Designing a minibinder against a DUF2124 protein

The starting design is a 63-residue minibinder that sets two helices and two strands against a DUF2124 domain-containing protein from Euryarchaeota. All structures and binding effects here are computed, and none is measured.

Target sequence: MKVIDQKNGISNMLNSFRKLVNKSNKITFVGCPGFCTPFAELLAYAIRNTNKEMVFVPKLEYDKAKRIDFTEYGMQLSEYIDAIADTVVLLGGLAMPRIGVNAKDAKNLVKKIAEENCSVIGVCFMNVFKKYGWDTQIDFDYIINADMVITTYASEE

Starting binder: MTLKELAKEALDFFYNGKDAEAFRFPFSEKDGELVVDIYRNGEKLTDEEKQVVLDAYIEFMKQ

This is the structural model for those sequences.
Amino acid sequence: MKVIDQKNGISNMLNSFRKLVNKSNKITFVGCPGFCTPFAELLAYAIRNTNKEMVFVPKLEYDKAKRIDFTEYGMQLSEYIDAIADTVVLLGGLAMPRIGVNAKDAKNLVKKIAEENCSVIGVCFMNVFKKYGWDTQIDFDYIINADMVITTYASEE
Amino acid sequence: MTLKELAKEALDFFYNGKDAEAFRFPFSEKDGELVVDIYRNGEKLTDEEKQVVLDAYIEFMKQ
């Protein structure tokens, strides 16, 4: 993987995501329910007016995939729907060891739900795909990574 | 529910989330800025409660 863009701020992350999925007709997000939910809602919001079909798969349970509808009150999971798509987005929370999903099984899920010529995109914070070796085990076309710099200040004495 | 109990519930949701809709994070635009509201079991959280849940998210990310 090589760096193709480096920018600051949440708006730039969303712009990068919009560019990567510009030609997508159906996007399947794969993530852990709970931790990934705010992130999935943010990404779905970013493309809310594009008429793209959006699906959420909880962990690797593709038979429990639900359509994402964007309402005035945010993302809403609705009907069970087929997870096969022309774009698959893996959310970084899925790669955290406590979730219990290994990269080999995630790769096999992607093969199961990927259409011909499917784009495979990772979206994560803190470089977790590289940290846990998913970047070398899964055939990502792109990874959007947002680093977080935390500075703690203390008063003198 | 106390703020401390809310923080624990939010952390459990992030770690063990059985119901993806127990907490909702609707994003919107207000005055050109991206904003988020948080709903718990269909009820909108106050600004103080929202901050507690956001702090729990950050705490979860540190683990």
């Amino acid at each position: 993987m090589k760096v193709i863009d480096q920018k600051n701020g949440i708006s730039n992350m969303l712009n990068s995501f919009r560019k990567l999925v510009n030609k997508s007709n159906k996007i399947t997000f794969v993530g852990c329910p709970g931790f990934c939910t705010p992130f999935a809602e943010l990404l779905a919001y970013a493309i809310r007016n594009t008429n793209k079909e959006m699906v959420f798969v909880p962990k690797l349970e593709y038979d429990k995939a639900k359509r994402i509808d964007f309402t005035e009150y945010g993302m809403q999971l609705s009907e069970y729907i087929d997870a096969i798509a022309d774009t698959v987005v893996l959310l970084g929370g899925l790669a955290m060891p406590r979730i219990g999903v290994n990269a080999k099984d995630a790769k096999n899920l992607v093969k199961k739900i990927a259409e011909e010529n499917c784009s495979v995109i990772g979206v994560c914070f803190m470089n977790v795909f590289k940290k846990y070796g998913w970047d070398t085990q899964i055939d990502f076309d792109y990874i959007i990574n947002a680093d977080m710099v935390i500075t703690t200040y203390a008063s003198e004495e | 529910m106390t703020l401390k109990e809310l923080a624990k519930e939010a952390l459990d949701f992030f770690y063990n989330g059985k119901d993806a809709e127990a907490f909702r994070f609707p994003f919107s635009e207000k005055d050109g800025e991206l904003v988020v509201d948080i709903y718990r079991n269909g009820e909108k959280l106050t600004d103080e409660e929202k901050q507690v849940v956001l702090d729990a998210y950050i705490e979860f990310m540190k683990q």

The binder's helices gather F14, Y57, F60 and M61 around the target's loop residue F35. Its first strand lays F27 against the target helix carrying E41, L42 and Y45.

The first variant is R24->K, in that strand. The arginine forms a salt bridge with target E41, hydrogen bonds to the M75 backbone and touches Q76. Introducing R24->K increases predicted affinity, making this the current lead. Lysine trades those contacts for a hydrogen bond to target Q76, while binder L34 and K62 reach target L42 and I150. The shorter side chain may let the binder settle differently.

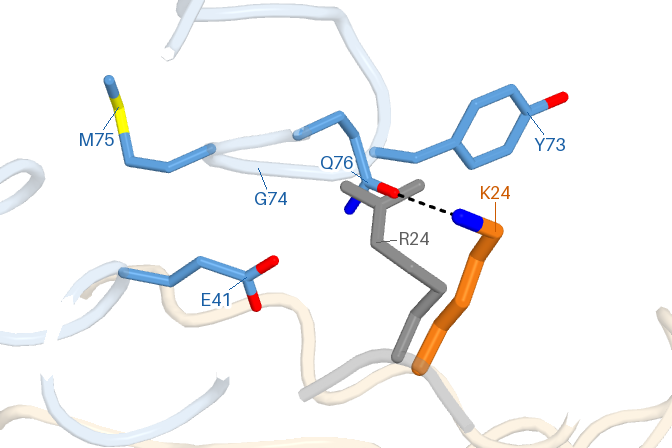
R24->K beside target E41, M75 and Q76, with the old side chain gray, the new one orange and target residues blue. Dashes in these pictures mark polar contacts in a single prediction; the text goes by what most predictions agree on, which may be fewer bonds.

Next comes F25->Y/E29->Y/Q63->Y. In the first strand, F25 touches target P38 and E29 engages target Y45 and R48, while terminal Q63 meets target M96. Predicted binding is severely impaired. No reliable placement emerges, so contacts cannot show which tyrosine is responsible.

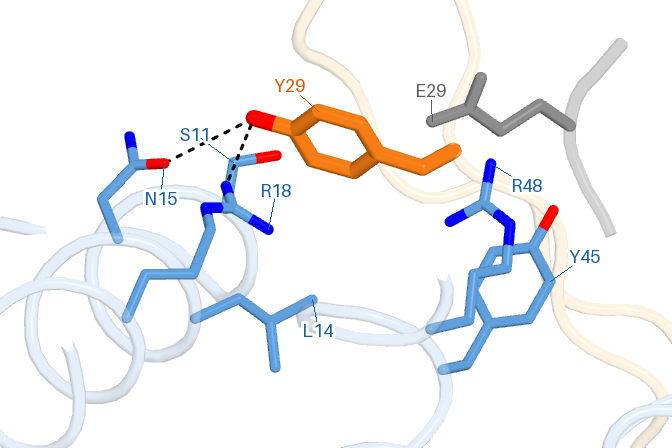
E29->Y near target Y45 and R48.

F13->Y adds a hydroxyl to a first-helix ring resting against target G34. The mutation leaves the predicted interaction about as strong as before. Tyrosine covers the same glycine, and its hydroxyl finds no evident partner.

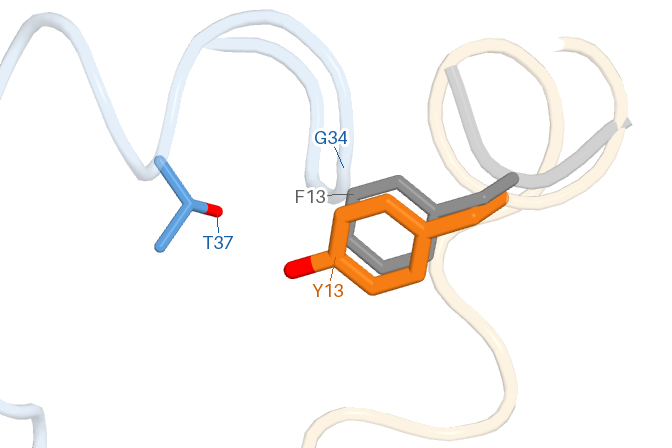
F13->Y beside target G34 and T37.

P26->A replaces a first-strand proline that touches target Y73. This variant is modelled as a greatly improved binder and becomes the current lead. Alanine keeps that contact, binder F25 gains a backbone hydrogen bond to target Q76, and binder F27 reaches target P38. Proline restricts the backbone and lacks an amide hydrogen, so removing it probably lets the strand align better.

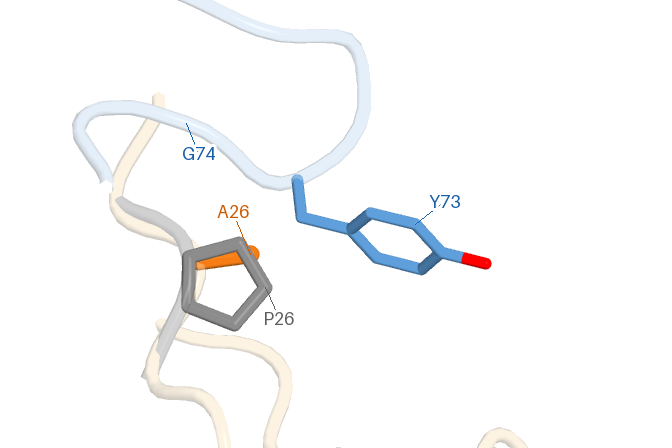
P26->A beside target Y73 and G74.

F13->Y/Y15->L changes first-helix residues that lie against target G34 and R98, respectively. Introducing the pair raises predicted affinity, and both are carried forward. Y13 still covers the glycine, L15 only grazes the arginine, and binder E29 gains a salt bridge to target R48. Since F13->Y was neutral earlier, leucine or the combination seems responsible, though the local contacts do not explain why.

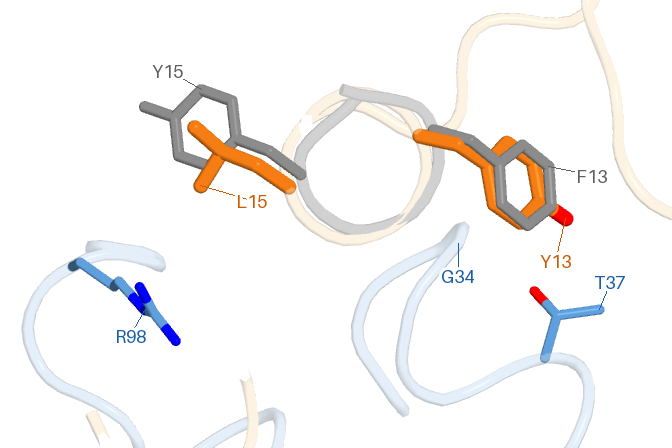
F13->Y/Y15->L with target G34, T37 and R98.

S28->G removes a first-strand side chain that scarcely reaches target Y45. Predicted binding is preserved, and the current lead stays. Glycine is just as peripheral, suggesting that the serine contributes little.

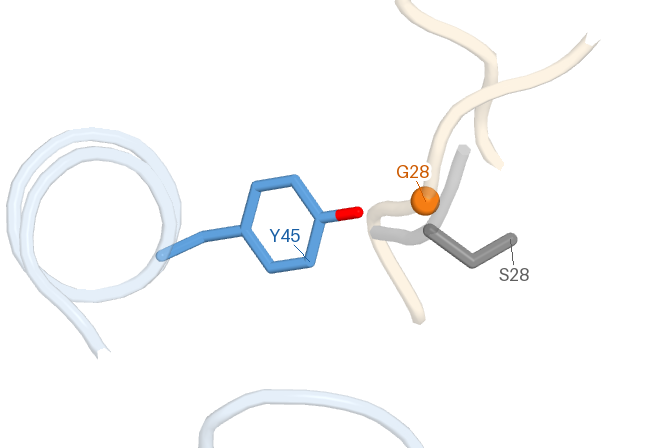
S28->G beside target Y45.

S28->G/E29->D also shortens the neighboring glutamate, which pairs with target R48 and hydrogen bonds through its backbone to target Y45. Together they leave computed binding essentially alone. Aspartate keeps both links and adds a hydrogen bond and packing with that tyrosine, to no clear benefit.

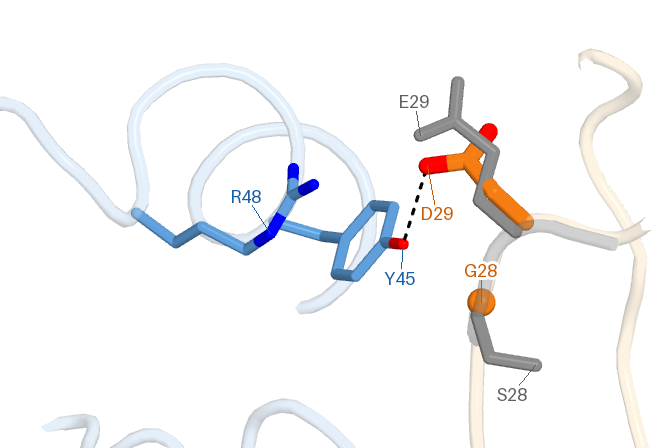
S28->G/E29->D with target Y45 and R48.

E29->D alone changes the same acid beside target Y45 and R48. The variant is predicted to match the current lead and is not kept. Aspartate again makes the extra tyrosine contacts, a reminder that a busier interface need not be a better one.

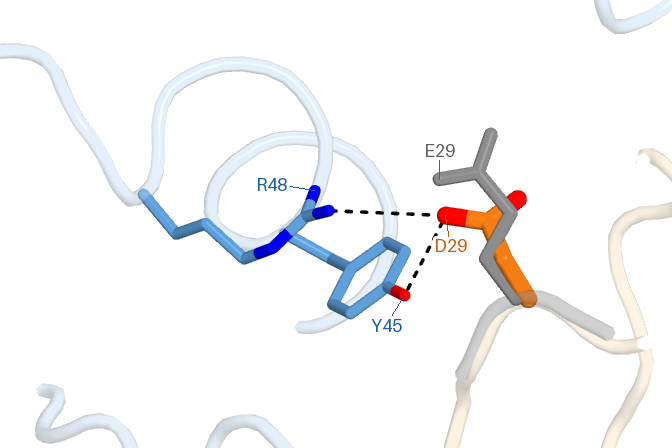
E29->D with target Y45 and R48.

K8->E/E29->D couples that shortening to a charge reversal in the first helix, where K8 has no stable target contact. Introducing both leaves expected affinity about unchanged. E8 also finds no partner, which may explain the tolerance, although binder M61 loses touch with target M126.

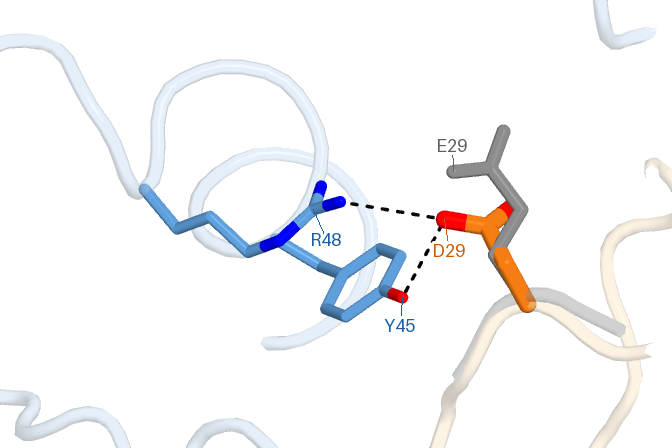
The E29->D site of this pair, near target Y45 and R48.

N16->T/A22->L/E29->D combines the aspartate with mutations at first-helix N16, which skims target P33, and loop residue A22, which has no lasting contact. Predicted binding is improved, and all three enter the current lead. T16 and L22 remain marginal to the interface, and D29 behaves as it did alone, so the contacts do not account for the gain.

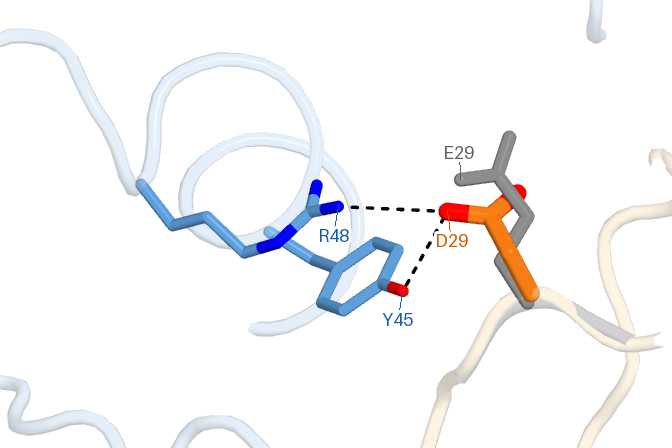
The E29->D site of this triple mutation, near target Y45 and R48.

K24->Y/F27->Y/F60->Y spans the first strand and second helix. K24 touches target Q76, F27 lies across target E41, L42 and Y45, and F60 meets target F35, M96 and R98. The combination sharply weakens the predicted interaction, leaving no dependable bound arrangement. Burying hydroxyls at largely nonpolar sites could be costly, but no single mutation can be blamed.

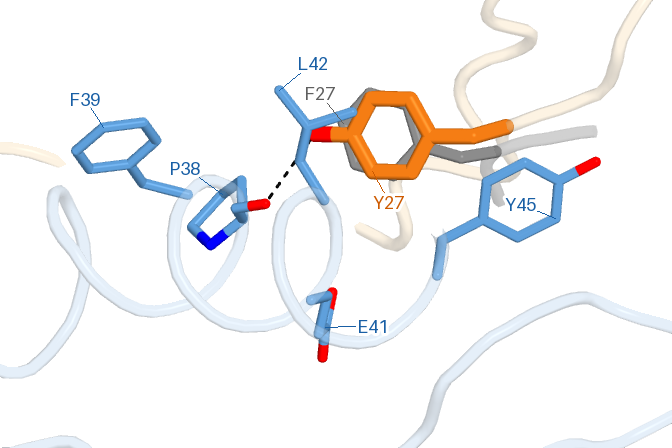
F27->Y among target P38, E41, L42 and Y45.

Y57->F removes the hydroxyl from a second-helix tyrosine that hydrogen bonds to the target's F35 backbone and rests against F35 and P38. The variant is modelled as a poorer binder. Phenylalanine retains the F35 packing but loses the hydrogen bond and the P38 contact. The hydroxyl probably both anchors the helix and positions the ring.

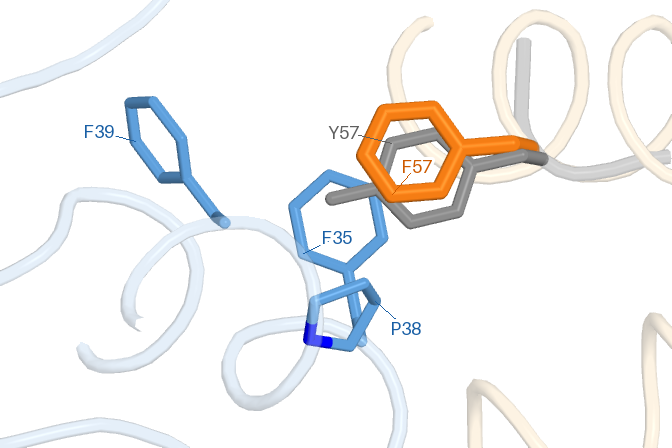
Y57->F beside target F35, P38 and F39.

F14->Y/Y57->I alters that tyrosine together with first-helix F14, which touches target F35 and shares a backbone hydrogen bond with it. Predicted binding is badly impaired. Y14 hydrogen bonds to the target's F35 backbone and reaches P38, but the backbone-to-backbone link is gone, I57 has no stable contact, and binder F60 leaves target F35 and M96. The aromatic cluster appears to loosen.

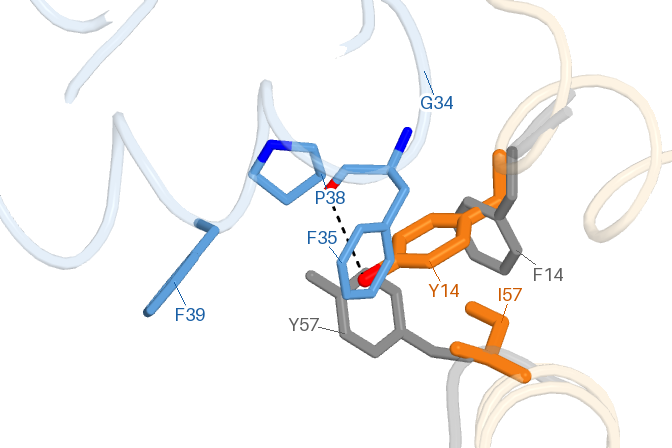
F14->Y/Y57->I around target G34, F35 and P38.

F27->Y/F60->L changes the ring facing target E41, L42 and Y45 and the ring facing target F35, M96 and R98. The pair weakens the computed interaction. Y27 keeps its neighbors and adds a hydrogen bond to the target's P38 backbone, whereas L60 retains only target F35. Leucine's smaller surface is a plausible cause, though it is not tested alone.

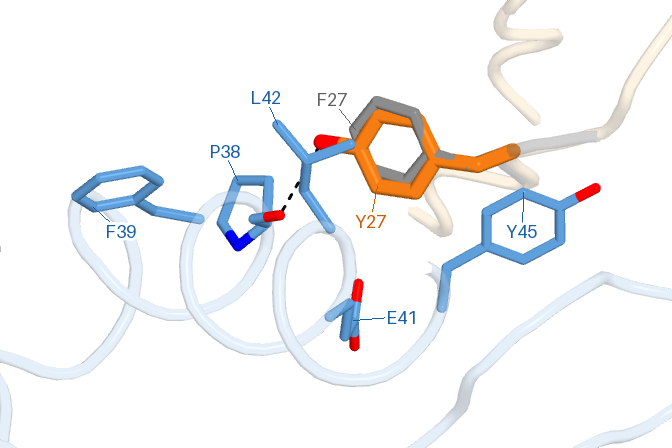
F27->Y beside target P38, L42 and Y45.

In Y39->F/F60->Y/Q63->L, second-strand Y39 starts against target Y73, F60 against target F35, M96 and R98, and Q63 hydrogen bonded to that arginine. This variant is predicted to be a much weaker binder. F39 keeps its partner, but Y60 loses target M96 and L63 holds target R98 only through its backbone. Binder F14 also loses its backbone bond to target F35, suggesting that the disturbance spreads through the cluster.

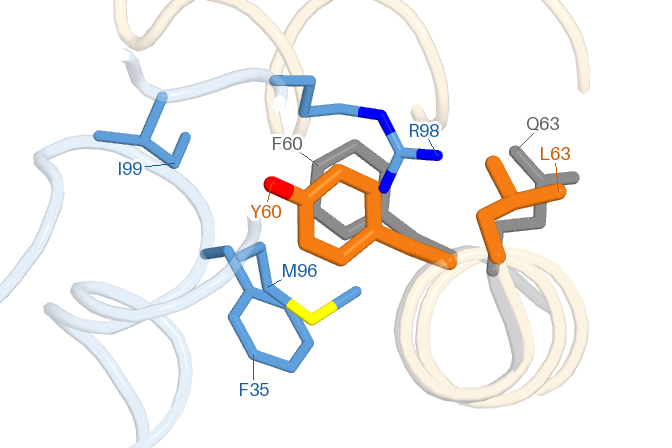
F60->Y/Q63->L near target F35, M96 and R98.

T16->D/D29->E puts a charge where threonine brushes target P33 and lengthens the acid engaging target Y45 and R48. Introducing these leaves predicted affinity much the same, and neither is kept. D16 stays peripheral and E29 retains the salt bridge, so either acid seems to serve at position 29.

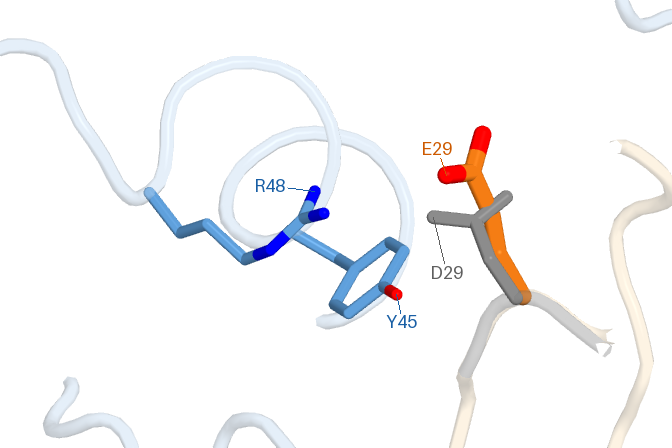
D29->E with target Y45 and R48.

A26->M/Y57->P replaces the strand alanine against target Y73 and the helix tyrosine against target F35 and P38. Modelled binding is greatly impaired. M26 still touches its partner, but P57 makes no lasting contact and binder F60 slips off target F35. Losing the tyrosine and putting proline in a helix are likely causes, although methionine may contribute.

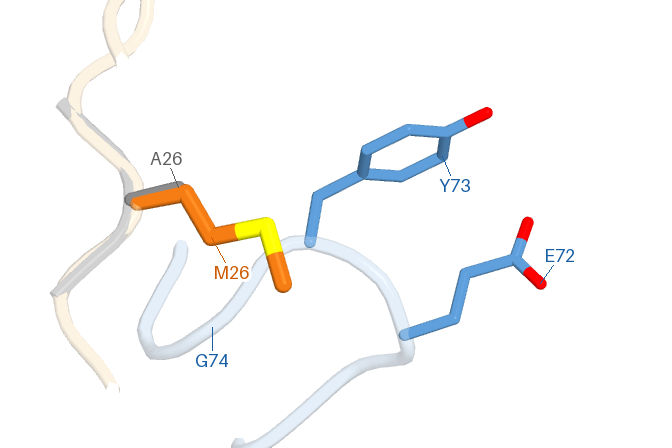
A26->M beside target E72, Y73 and G74.

A26->G/F27->M/L34->F involves both strands. A26 meets target Y73, while F27 and L34 share target L42 and Y45. The combination greatly weakens the predicted interaction. G26 hardly reaches the target, M27 touches target P38 and L42 but gives up E41 and Y45, and F34 exchanges target L42 for L14. A more flexible strand and reshaped packing may both matter.

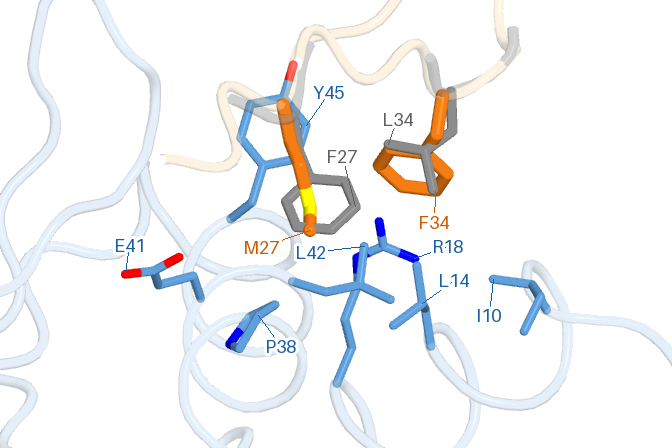
F27->M/L34->F among target L14, P38, L42 and Y45.

The best design overall carries F13->Y/Y15->L/N16->T/A22->L/R24->K/P26->A/E29->D. It is predicted to bind far better than the start, with a confidently modelled interface.

Final binder: MTLKELAKEALDYFLTGKDAELFKFAFSDKDGELVVDIYRNGEKLTDEEKQVVLDAYIEFMKQ

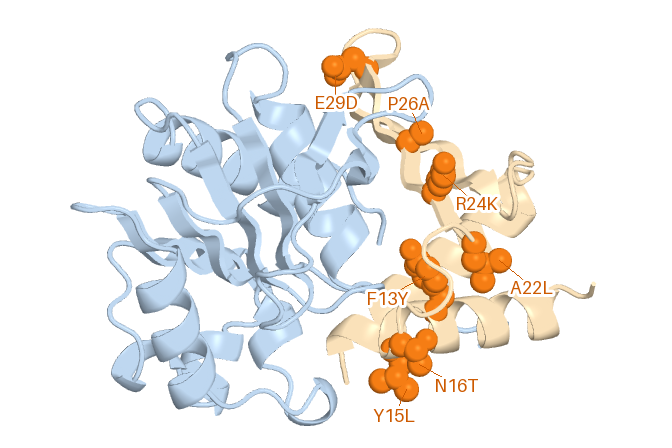
The final complex, with the target pale blue, the binder pale orange and side chains that differ from the start as orange spheres.

The predictions favor an aromatic cluster around target F35: phenylalanine at binder positions 14 and 60, supported by M61, and tyrosine at 57 to hydrogen bond to the target backbone. Along the strands, they favor lysine over arginine at 24, alanine over proline at 26, F27 and L34 against target L42 and Y45, and either acid at 29 facing target R48. They argue against removing the hydroxyl at 57 and, on the weaker evidence of combined mutations, against replacing the phenylalanines at 14, 27 and 60, even with tyrosine.